User: The target is a CopG family transcriptional regulator from Priestia.

Target sequence: MRTITFKSYTQYEEFMKRKFVYKANRKGIEGKELNKHLKNYEHHIQEVWIENEGDKAIEEQGFVTISFHRKRGKHFLKEEKGNLNHSIHVRLDKNTYESLLNFCSENKMDISQAIRFFIKNNTDKTS

Starting minibinder: ENYYIKIRLDFENSDGEDAEVDFEAEFSADDNLVSMGWELKNVKPSELPAVFAEIGKQLRELRYD

Co-folded model of the target and the binder:
């Protein structure tokens, strides 16, 4: 989770425009084309300010805190467990289920961890 | 007037515990770094280099990407 705290609309607007211009320049966008894109982006800047109730926040407390979400799939030190986007449903007989529970107990894993462990160890190519 | 960036990292440490990093940086209106601070919970020493590198990466992303 990442936030930036601004003390005025002017400060927020300058930050957002500077970041947009910097990104555009890295893509080779300049001059009239940059100005066209920036004008369209100004609508987005205003929408974000309104969504965060920026005017009210400045009036009441002298600052506004805005959250900046990271792109999907960019997680720090999180293994595939944190990006689990798929689910399966299986039925197990009693003996298989009990064997799974015993493995989980012996290895300090929950059932989901154990299943992922078995799949990786039996489908990954290793030397 | 200065603006403030906060970055929180949440991850599972090598002992399976919930680790947290709370980072804060203060920048001048001219985008100069004024100050920074860190609070760590359950972060192992071996994890610190990766934590610092990630904070630097996210700071660059917030300001330039």
């Amino acid at each position: 989770m990442r936030t930036i705290t601004f003390k005025s609309y002017t400060q927020y607007e300058e930050f957002m425009k500077r970041k947009f211009v910097y990104k555009a320049n890295r893509k080779g966008i300049e001059g009239k084309e940059l100005n066209k894109h920036l004008k369209n982006y100004e609508h987005h800047i205003q929408e974000v300010w309104i969504e965060n109730e920026g005017d009210k926040a400045i009036e009441e407390q002298g600052f506004v805190t805005i959250s900046f979400h990271r792109k999907r799939g960019k997680h720090f030190l999180k293994e595939e467990k944190g990006n689990l986007n798929h689910s399966i449903h299986v039925r197990l007989d009693k003996n298989t289920y009990e064997s799974l529970l015993n493995f989980c107990s012996e290895n300090k894993m929950d059932i989901s961890q154990a299943i992922r462990f078995f799949i990786k160890n039996n489908t990954d190519k290793t030397s | 007037e200065n603006y403030y960036i906060k970055i929180r990292l949440d991850f599972e440490n090598s002992d399976g515990e919930d680790a947290e990093v709370d980072f804060e940086a203060e920048f001048s209106a001219d985008d100069n770094l004024v100050s920074m601070g860190w609070e760590l919970k359950n972060v192992k020493p071996s994890e610190l280099p990766a934590v610092f590198a990630e904070i630097g990466k996210q700071l660059r992303e917030l300001r330039y990407d």

Model: All structures and binding outcomes here are computational predictions, and none has been measured.

User: The first candidate carries the binder mutations K6->M, D31->S and L62->F. Strand residue K6 pairs backbones with target T3, and loop residue D31 forms a salt bridge with target R18. Helix residue L62 rests against target R2 and F68, with a backbone hydrogen bond to K19. Do these mutations make a better binder?

Model: No, a far worse one is predicted, so the starting design stays. No reliable bound arrangement emerges. Losing the salt bridge or crowding position 62 could be responsible.

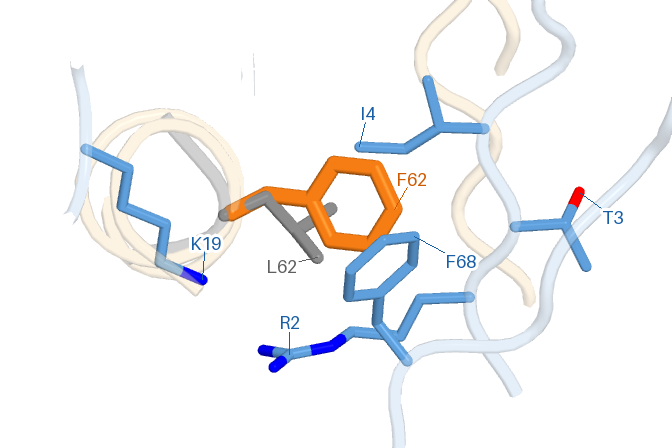
L62->F near target R2, T3, I4, K19 and F68, with the old side chain gray, the new one orange and target residues blue. Each close-up shows one of several predicted models, with close polar atoms joined by dashes; a bond that most other predictions lack is treated as absent in the text.

User: Would K6->H, A25->G and R63->L count as affinity-maturing? K6 pairs with target T3, A25 in the second strand has no steady target contact, and helix residue R63 grazes target F15 and K19.

Model: Yes, predicted affinity improves, making this the best design so far. The binder shifts, H6 keeps the pairing, L63 packs against target F15, and binder E61 gains a backbone hydrogen bond to target K19. Leucine plausibly suits an aromatic neighbor beside a lysine better than arginine does, though no mutation can be credited alone.

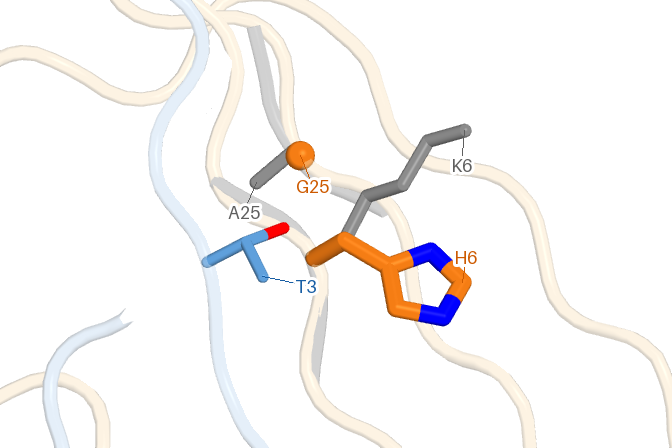
K6->H and A25->G, with target T3.

User: Do R8->Q and L63->M make the binder weaker? Strand residue R8 lies against target M1 and pairs with its backbone, while L63 touches target F15.

Model: Not weaker, just about equivalent in the prediction, so neither is kept. Q8 retains both contacts. M63 only brushes target F15, K19 and Y22, and binder E61 loses its bond to target K19, apparently at little net cost.

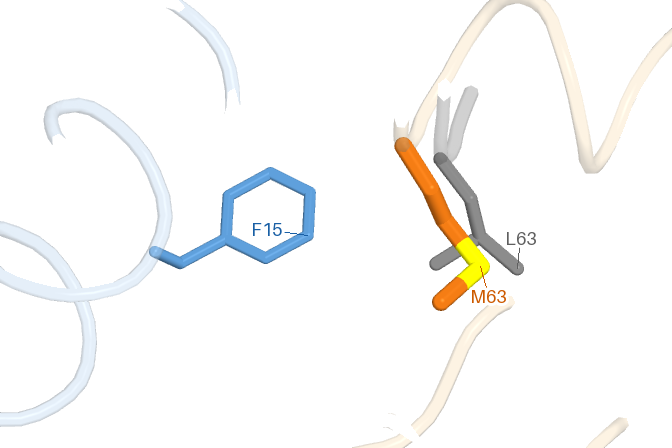
L63->M beside target F15.

User: Are Y3->I, N13->Y and K57->Y predicted to strengthen or weaken binding? In the first strand, Y3 touches target I4 and F15, while N13 has no steady partner. Helix residue K57 sits near target R70, another positive charge.

Model: They are predicted to weaken it greatly and are dropped. I3 contacts target I4, F6, Q11 and F15, and neither new tyrosine engages. The binder shifts: its Q58 gains a backbone hydrogen bond to target R2, but its L9 and F11 leave the target's F76 and L77 patch. That hydrophobic loss probably outweighs the gains.

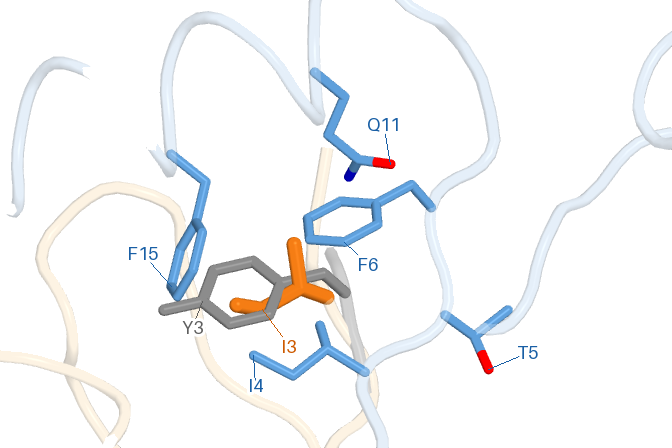
Y3->I among target I4, T5, F6, Q11 and F15.

User: Hypothetically, would R8->V, at the contact with target M1, make binding worse or better?

Model: Neither, by prediction, so R8 stays. Valine keeps the packing and the backbone hydrogen bond, which needs no particular side chain.

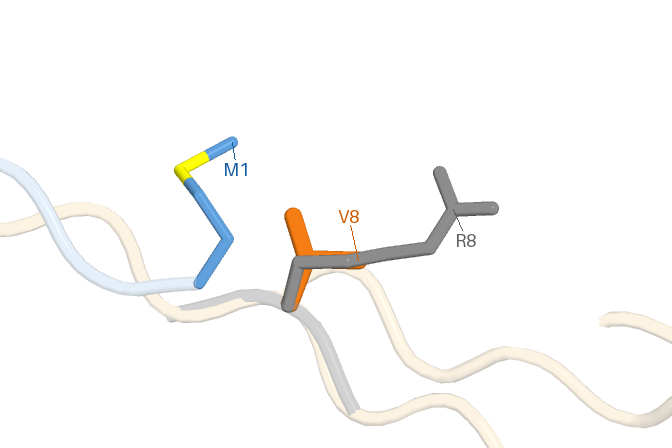
R8->V beside target M1.

User: Consider E54->R, L63->Y and D65->N. Helix residue E54 bridges to target R70 and touches F76, and L63 meets target F15. Terminal D65 bridges to target R26, with a backbone hydrogen bond to K23. Does this raise, lower or preserve binding?

Model: It sharply lowers predicted binding and is discarded. The binder has no dependable placement. Removing two acids that face arginines, and making one an arginine itself, likely spoils the charge match.

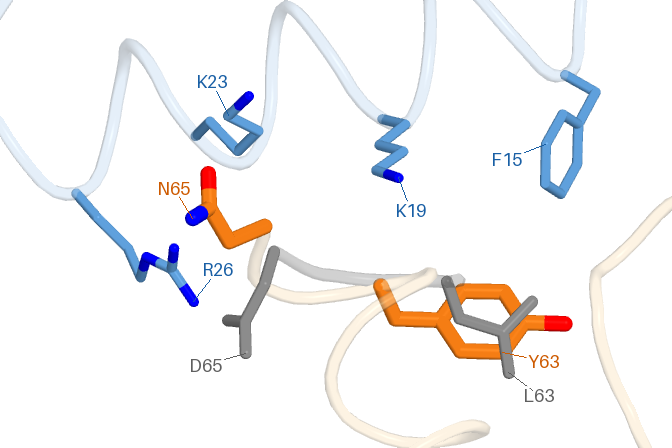
D65->N and L63->Y, with target F15, K19, K23 and R26.

User: Do Y3->W, R8->K and Q58->F make a better binder? Y3 contacts target I4 and F15, R8 pairs with target M1, and helix residue Q58 leans on target R70.

Model: No, the predicted binder is much worse, and none is kept. The complex is too uncertain to read contacts from. Since position 8 tolerates other residues, the two bulky aromatics are the likelier cause.

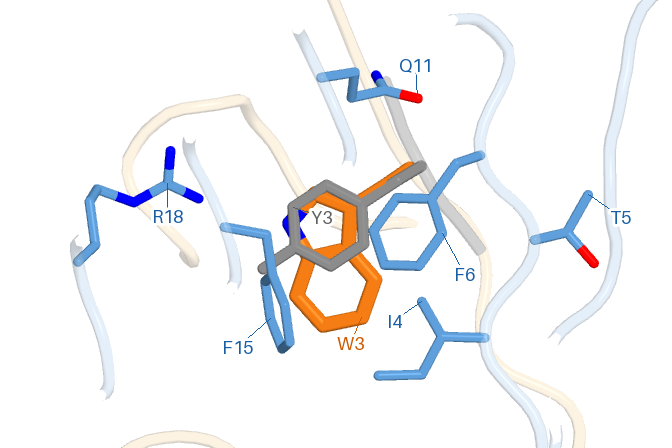
Y3->W among target I4, T5, F6, Q11, F15 and R18.

User: Would A29->S with G56->P be affinity-maturing? Loop residue A29 skims target R18, and helix residue G56 has no lasting target contact.

Model: Yes, computed affinity rises, and this becomes the best design so far. S29 makes a backbone hydrogen bond to target R18, while P56 stays off the interface. The bond may help, but so might a conformational effect of proline, although it usually disrupts helices.

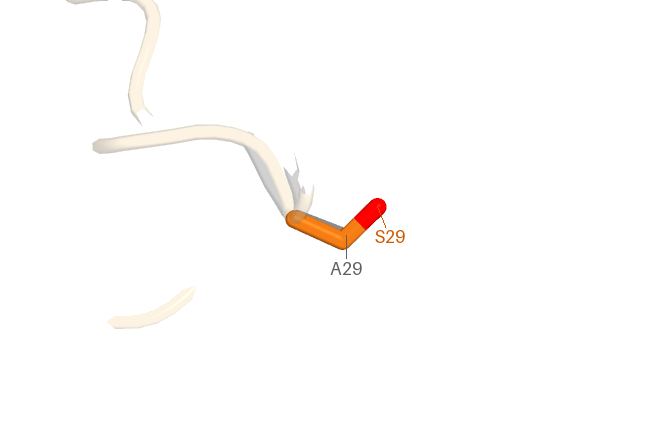
A29->S, with no target residue close enough to be drawn.

User: Might A50->W and E54->V make the binder weaker? Both helix residues touch target F76, and E54 also bridges to target R70.

Model: Yes, far weaker in the prediction, so both are rejected. W50 reaches target L77, and V54 has no steady partner. The binder moves, bringing its Q58 against target R2 but pulling its L9, F11 and V51 off target F76. Tryptophan may be too large for this cluster, and the salt bridge is gone too.

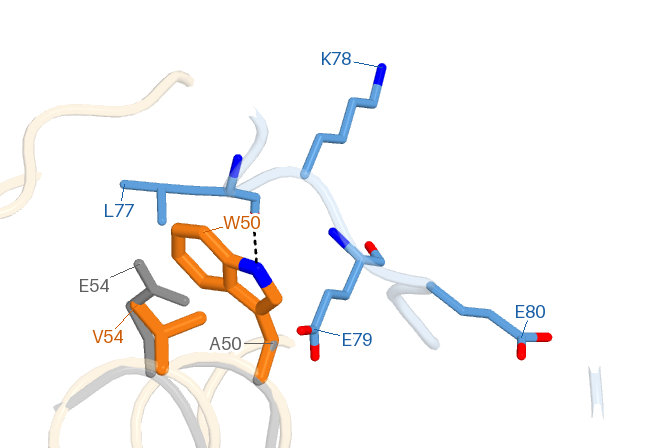
A50->W and E54->V, with target L77, K78, E79 and E80.

User: Is E1->D predicted to strengthen or weaken binding? Terminal E1 packs and forms a salt bridge with target K7, and has a backbone hydrogen bond to target Q11.

Model: Neither; predicted binding stays about the same, and E1 remains. The shorter aspartate keeps only the backbone bond, suggesting that the contact with target K7 adds little.

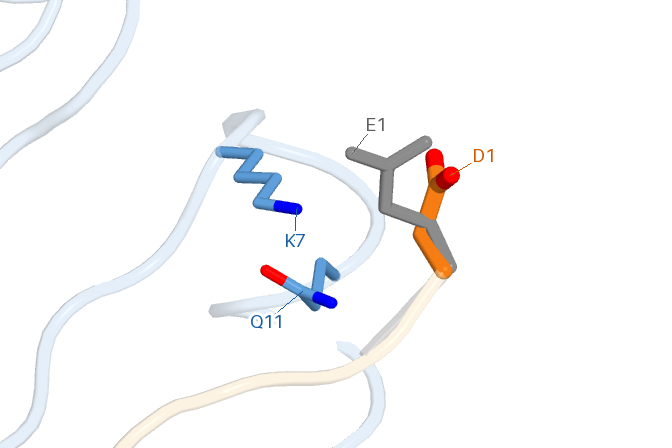
E1->D near target K7 and Q11.

User: Would I5->P, E54->K and L62->A make binding worse or better? Strand residue I5 touches target I4, E54 engages target R70 and F76, and L62 meets target R2, K19 and F68.

Model: Much worse, as modelled, with no trustworthy bound structure, so none carries forward. Each could hurt: proline can distort strand pairing, lysine would repel target R70, and alanine offers less packing surface.

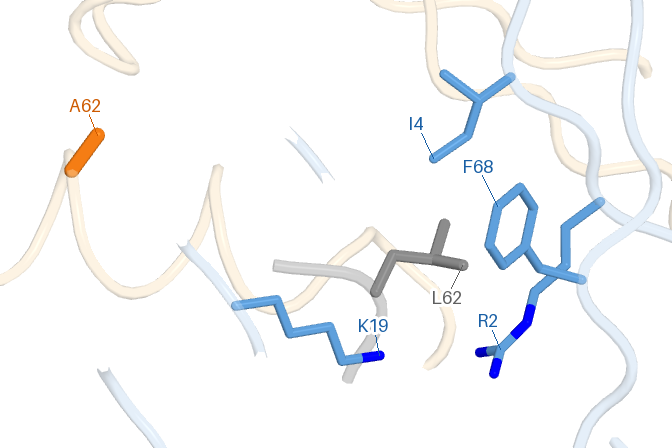
L62->A near target R2, I4, K19 and F68.

User: Consider H6->Y, L9->I and Q58->E. H6 pairs with target T3, strand residue L9 contacts target F76, and Q58 touches target R70. Is binding raised, lowered or preserved?

Model: Predicted binding is greatly lowered, and the candidate is set aside. It finds no convincing placement, so contacts cannot explain the result.

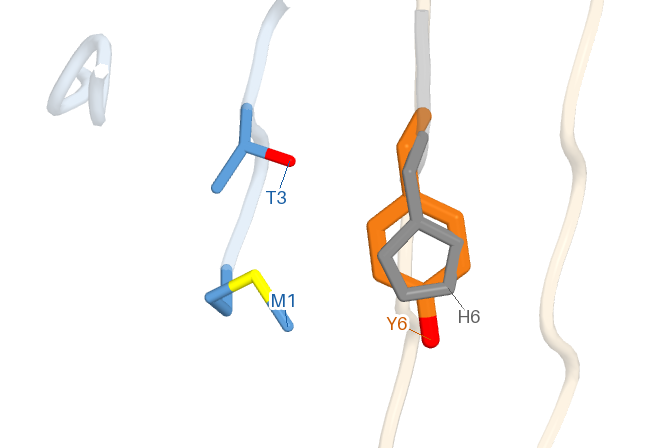
H6->Y beside target M1 and T3.

User: Does Y64->N make a better binder? At the helix end, Y64 lies against target Y22 and has a backbone hydrogen bond to target R26.

Model: No, a worse one is expected, so Y64 stays. N64 touches target K19, Y22 and K23 and hydrogen-bonds with the first two. However, binder L62 and D65 lose their backbone bonds to target K19 and K23. The new polar contacts probably cannot replace those bonds and the aromatic packing.

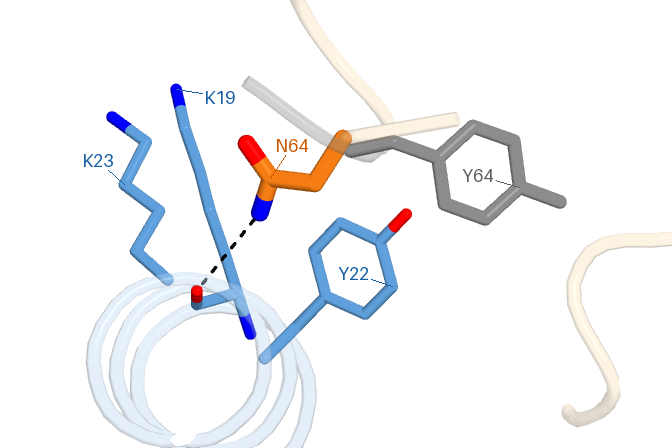
Y64->N with target K19, Y22 and K23.

User: Would R8->V, at the pairing with target M1, mature affinity now that the binder has S29 and P56?

Model: No, predicted affinity stays flat, and R8 is retained. V8 again preserves both contacts, while binder E1 stops packing against target K7. The backbone seems to be what matters at position 8.

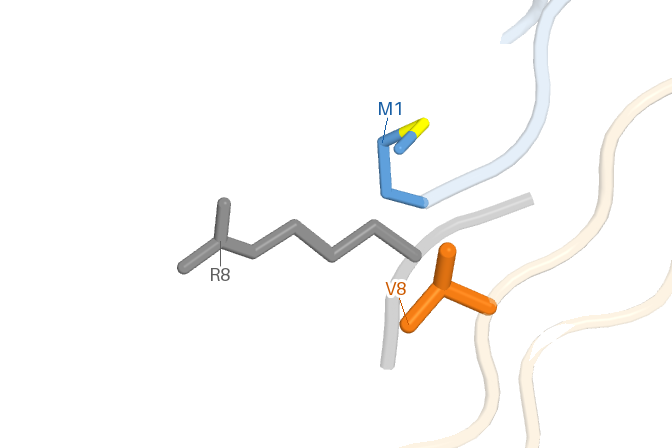
R8->V next to target M1.

User: Does E61->K make the binder weaker? Helix residue E61 forms salt bridges with target R2, R70 and K74, plus a backbone hydrogen bond to K19.

Model: Yes, it is predicted to be much weaker, so E61 stays. K61 only grazes target R2 and K19. Binder Q58 gains packing with target R2, but binder E54 loses its bridge to target R70, and binder V51 leaves target F76. A lysine in this positive cluster likely pushes the helix out of place.

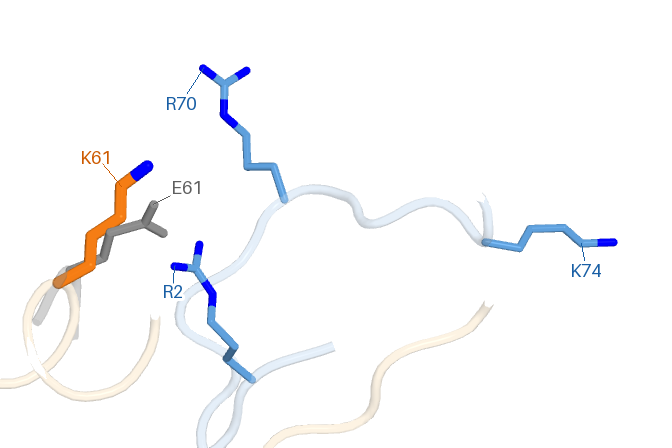
E61->K with target R2, R70 and K74.

User: Is L63->Y alone, at the contact with target F15, predicted to strengthen or weaken binding?

Model: It is predicted to weaken it, so L63 stays. Y63 reaches target F15 and Y22, and binder Q58 gains contacts with target R2. Yet binder E61 and L62 both lose backbone bonds to target K19, suggesting that the larger ring displaces the helix end.

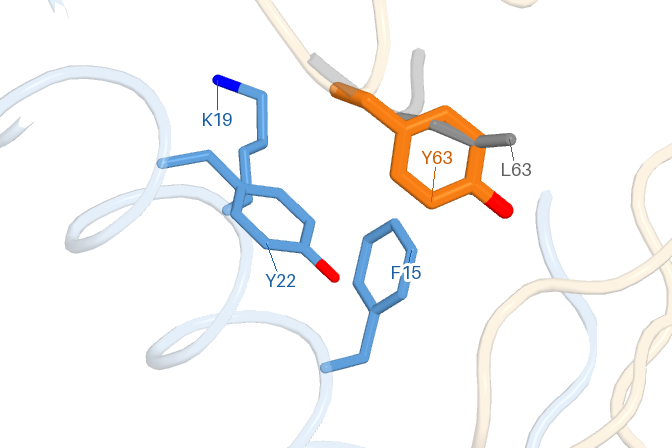
L63->Y among target F15, K19 and Y22.

User: Hypothetically, would K57->E, replacing the lysine near target R70, make binding worse or better?

Model: Better, according to the prediction, and it becomes the best design so far. E57 makes no steady target contact, so the likely gain is relief of repulsion and a better overall charge match. K57->Y also removes the charge, but its companion mutations may mask any benefit.

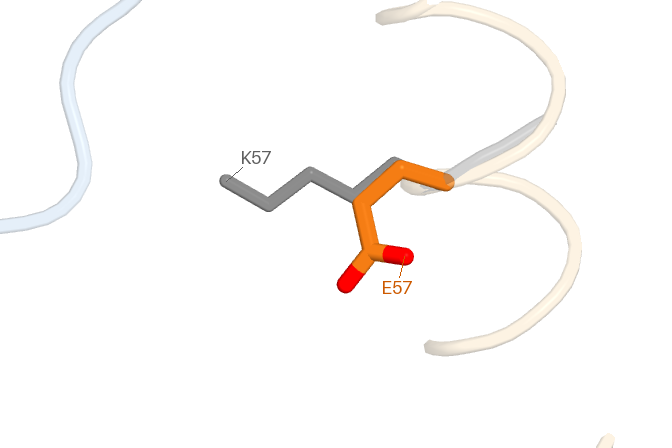
K57->E, with no target residue near enough to be drawn.

User: Which design is best overall, and what does this target want?

Model: The best carries K6->H, A25->G, A29->S, G56->P, K57->E and R63->L. Its interface is confidently modelled, and its predicted binding is far better than the starting design's.

Its sequence: ENYYIHIRLDFENSDGEDAEVDFEGEFSSDDNLVSMGWELKNVKPSELPAVFAEIPEQLRELLYD

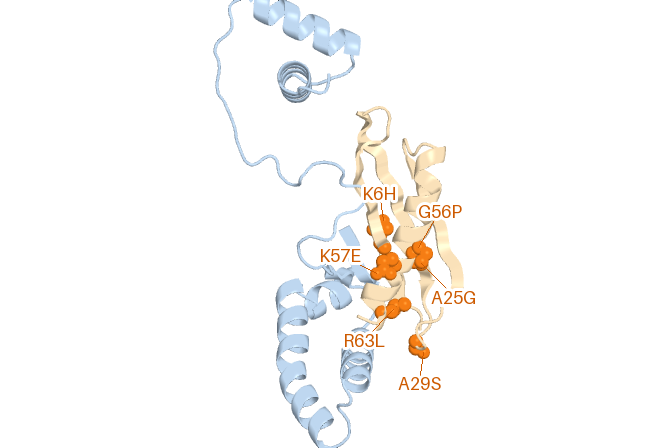
The final complex, with the target pale blue, the binder pale orange and side chains that differ from the start as orange spheres.

The predictions favor a binder strand whose Y4, H6 and R8 pair backbones with target T5, T3 and M1, with Y3 and I5 packing alongside. Positions 1 and 8 tolerate some change. Around target F76, they favor the binder's hydrophobic L9, F11 and V51 with a small A50.

Facing the target's positive R2, R70 and K74, they favor acids at binder positions 61 and 57, and probably 54. At the helix end, they favor leucines at 62 and 63 and an aromatic Y64 against target Y22, while binder S29 and D31 hold target R18. They argue against positive charges near the target's basic cluster, and against changes that uncover target F76 or break the backbone bonds to target K19, even when new contacts appear.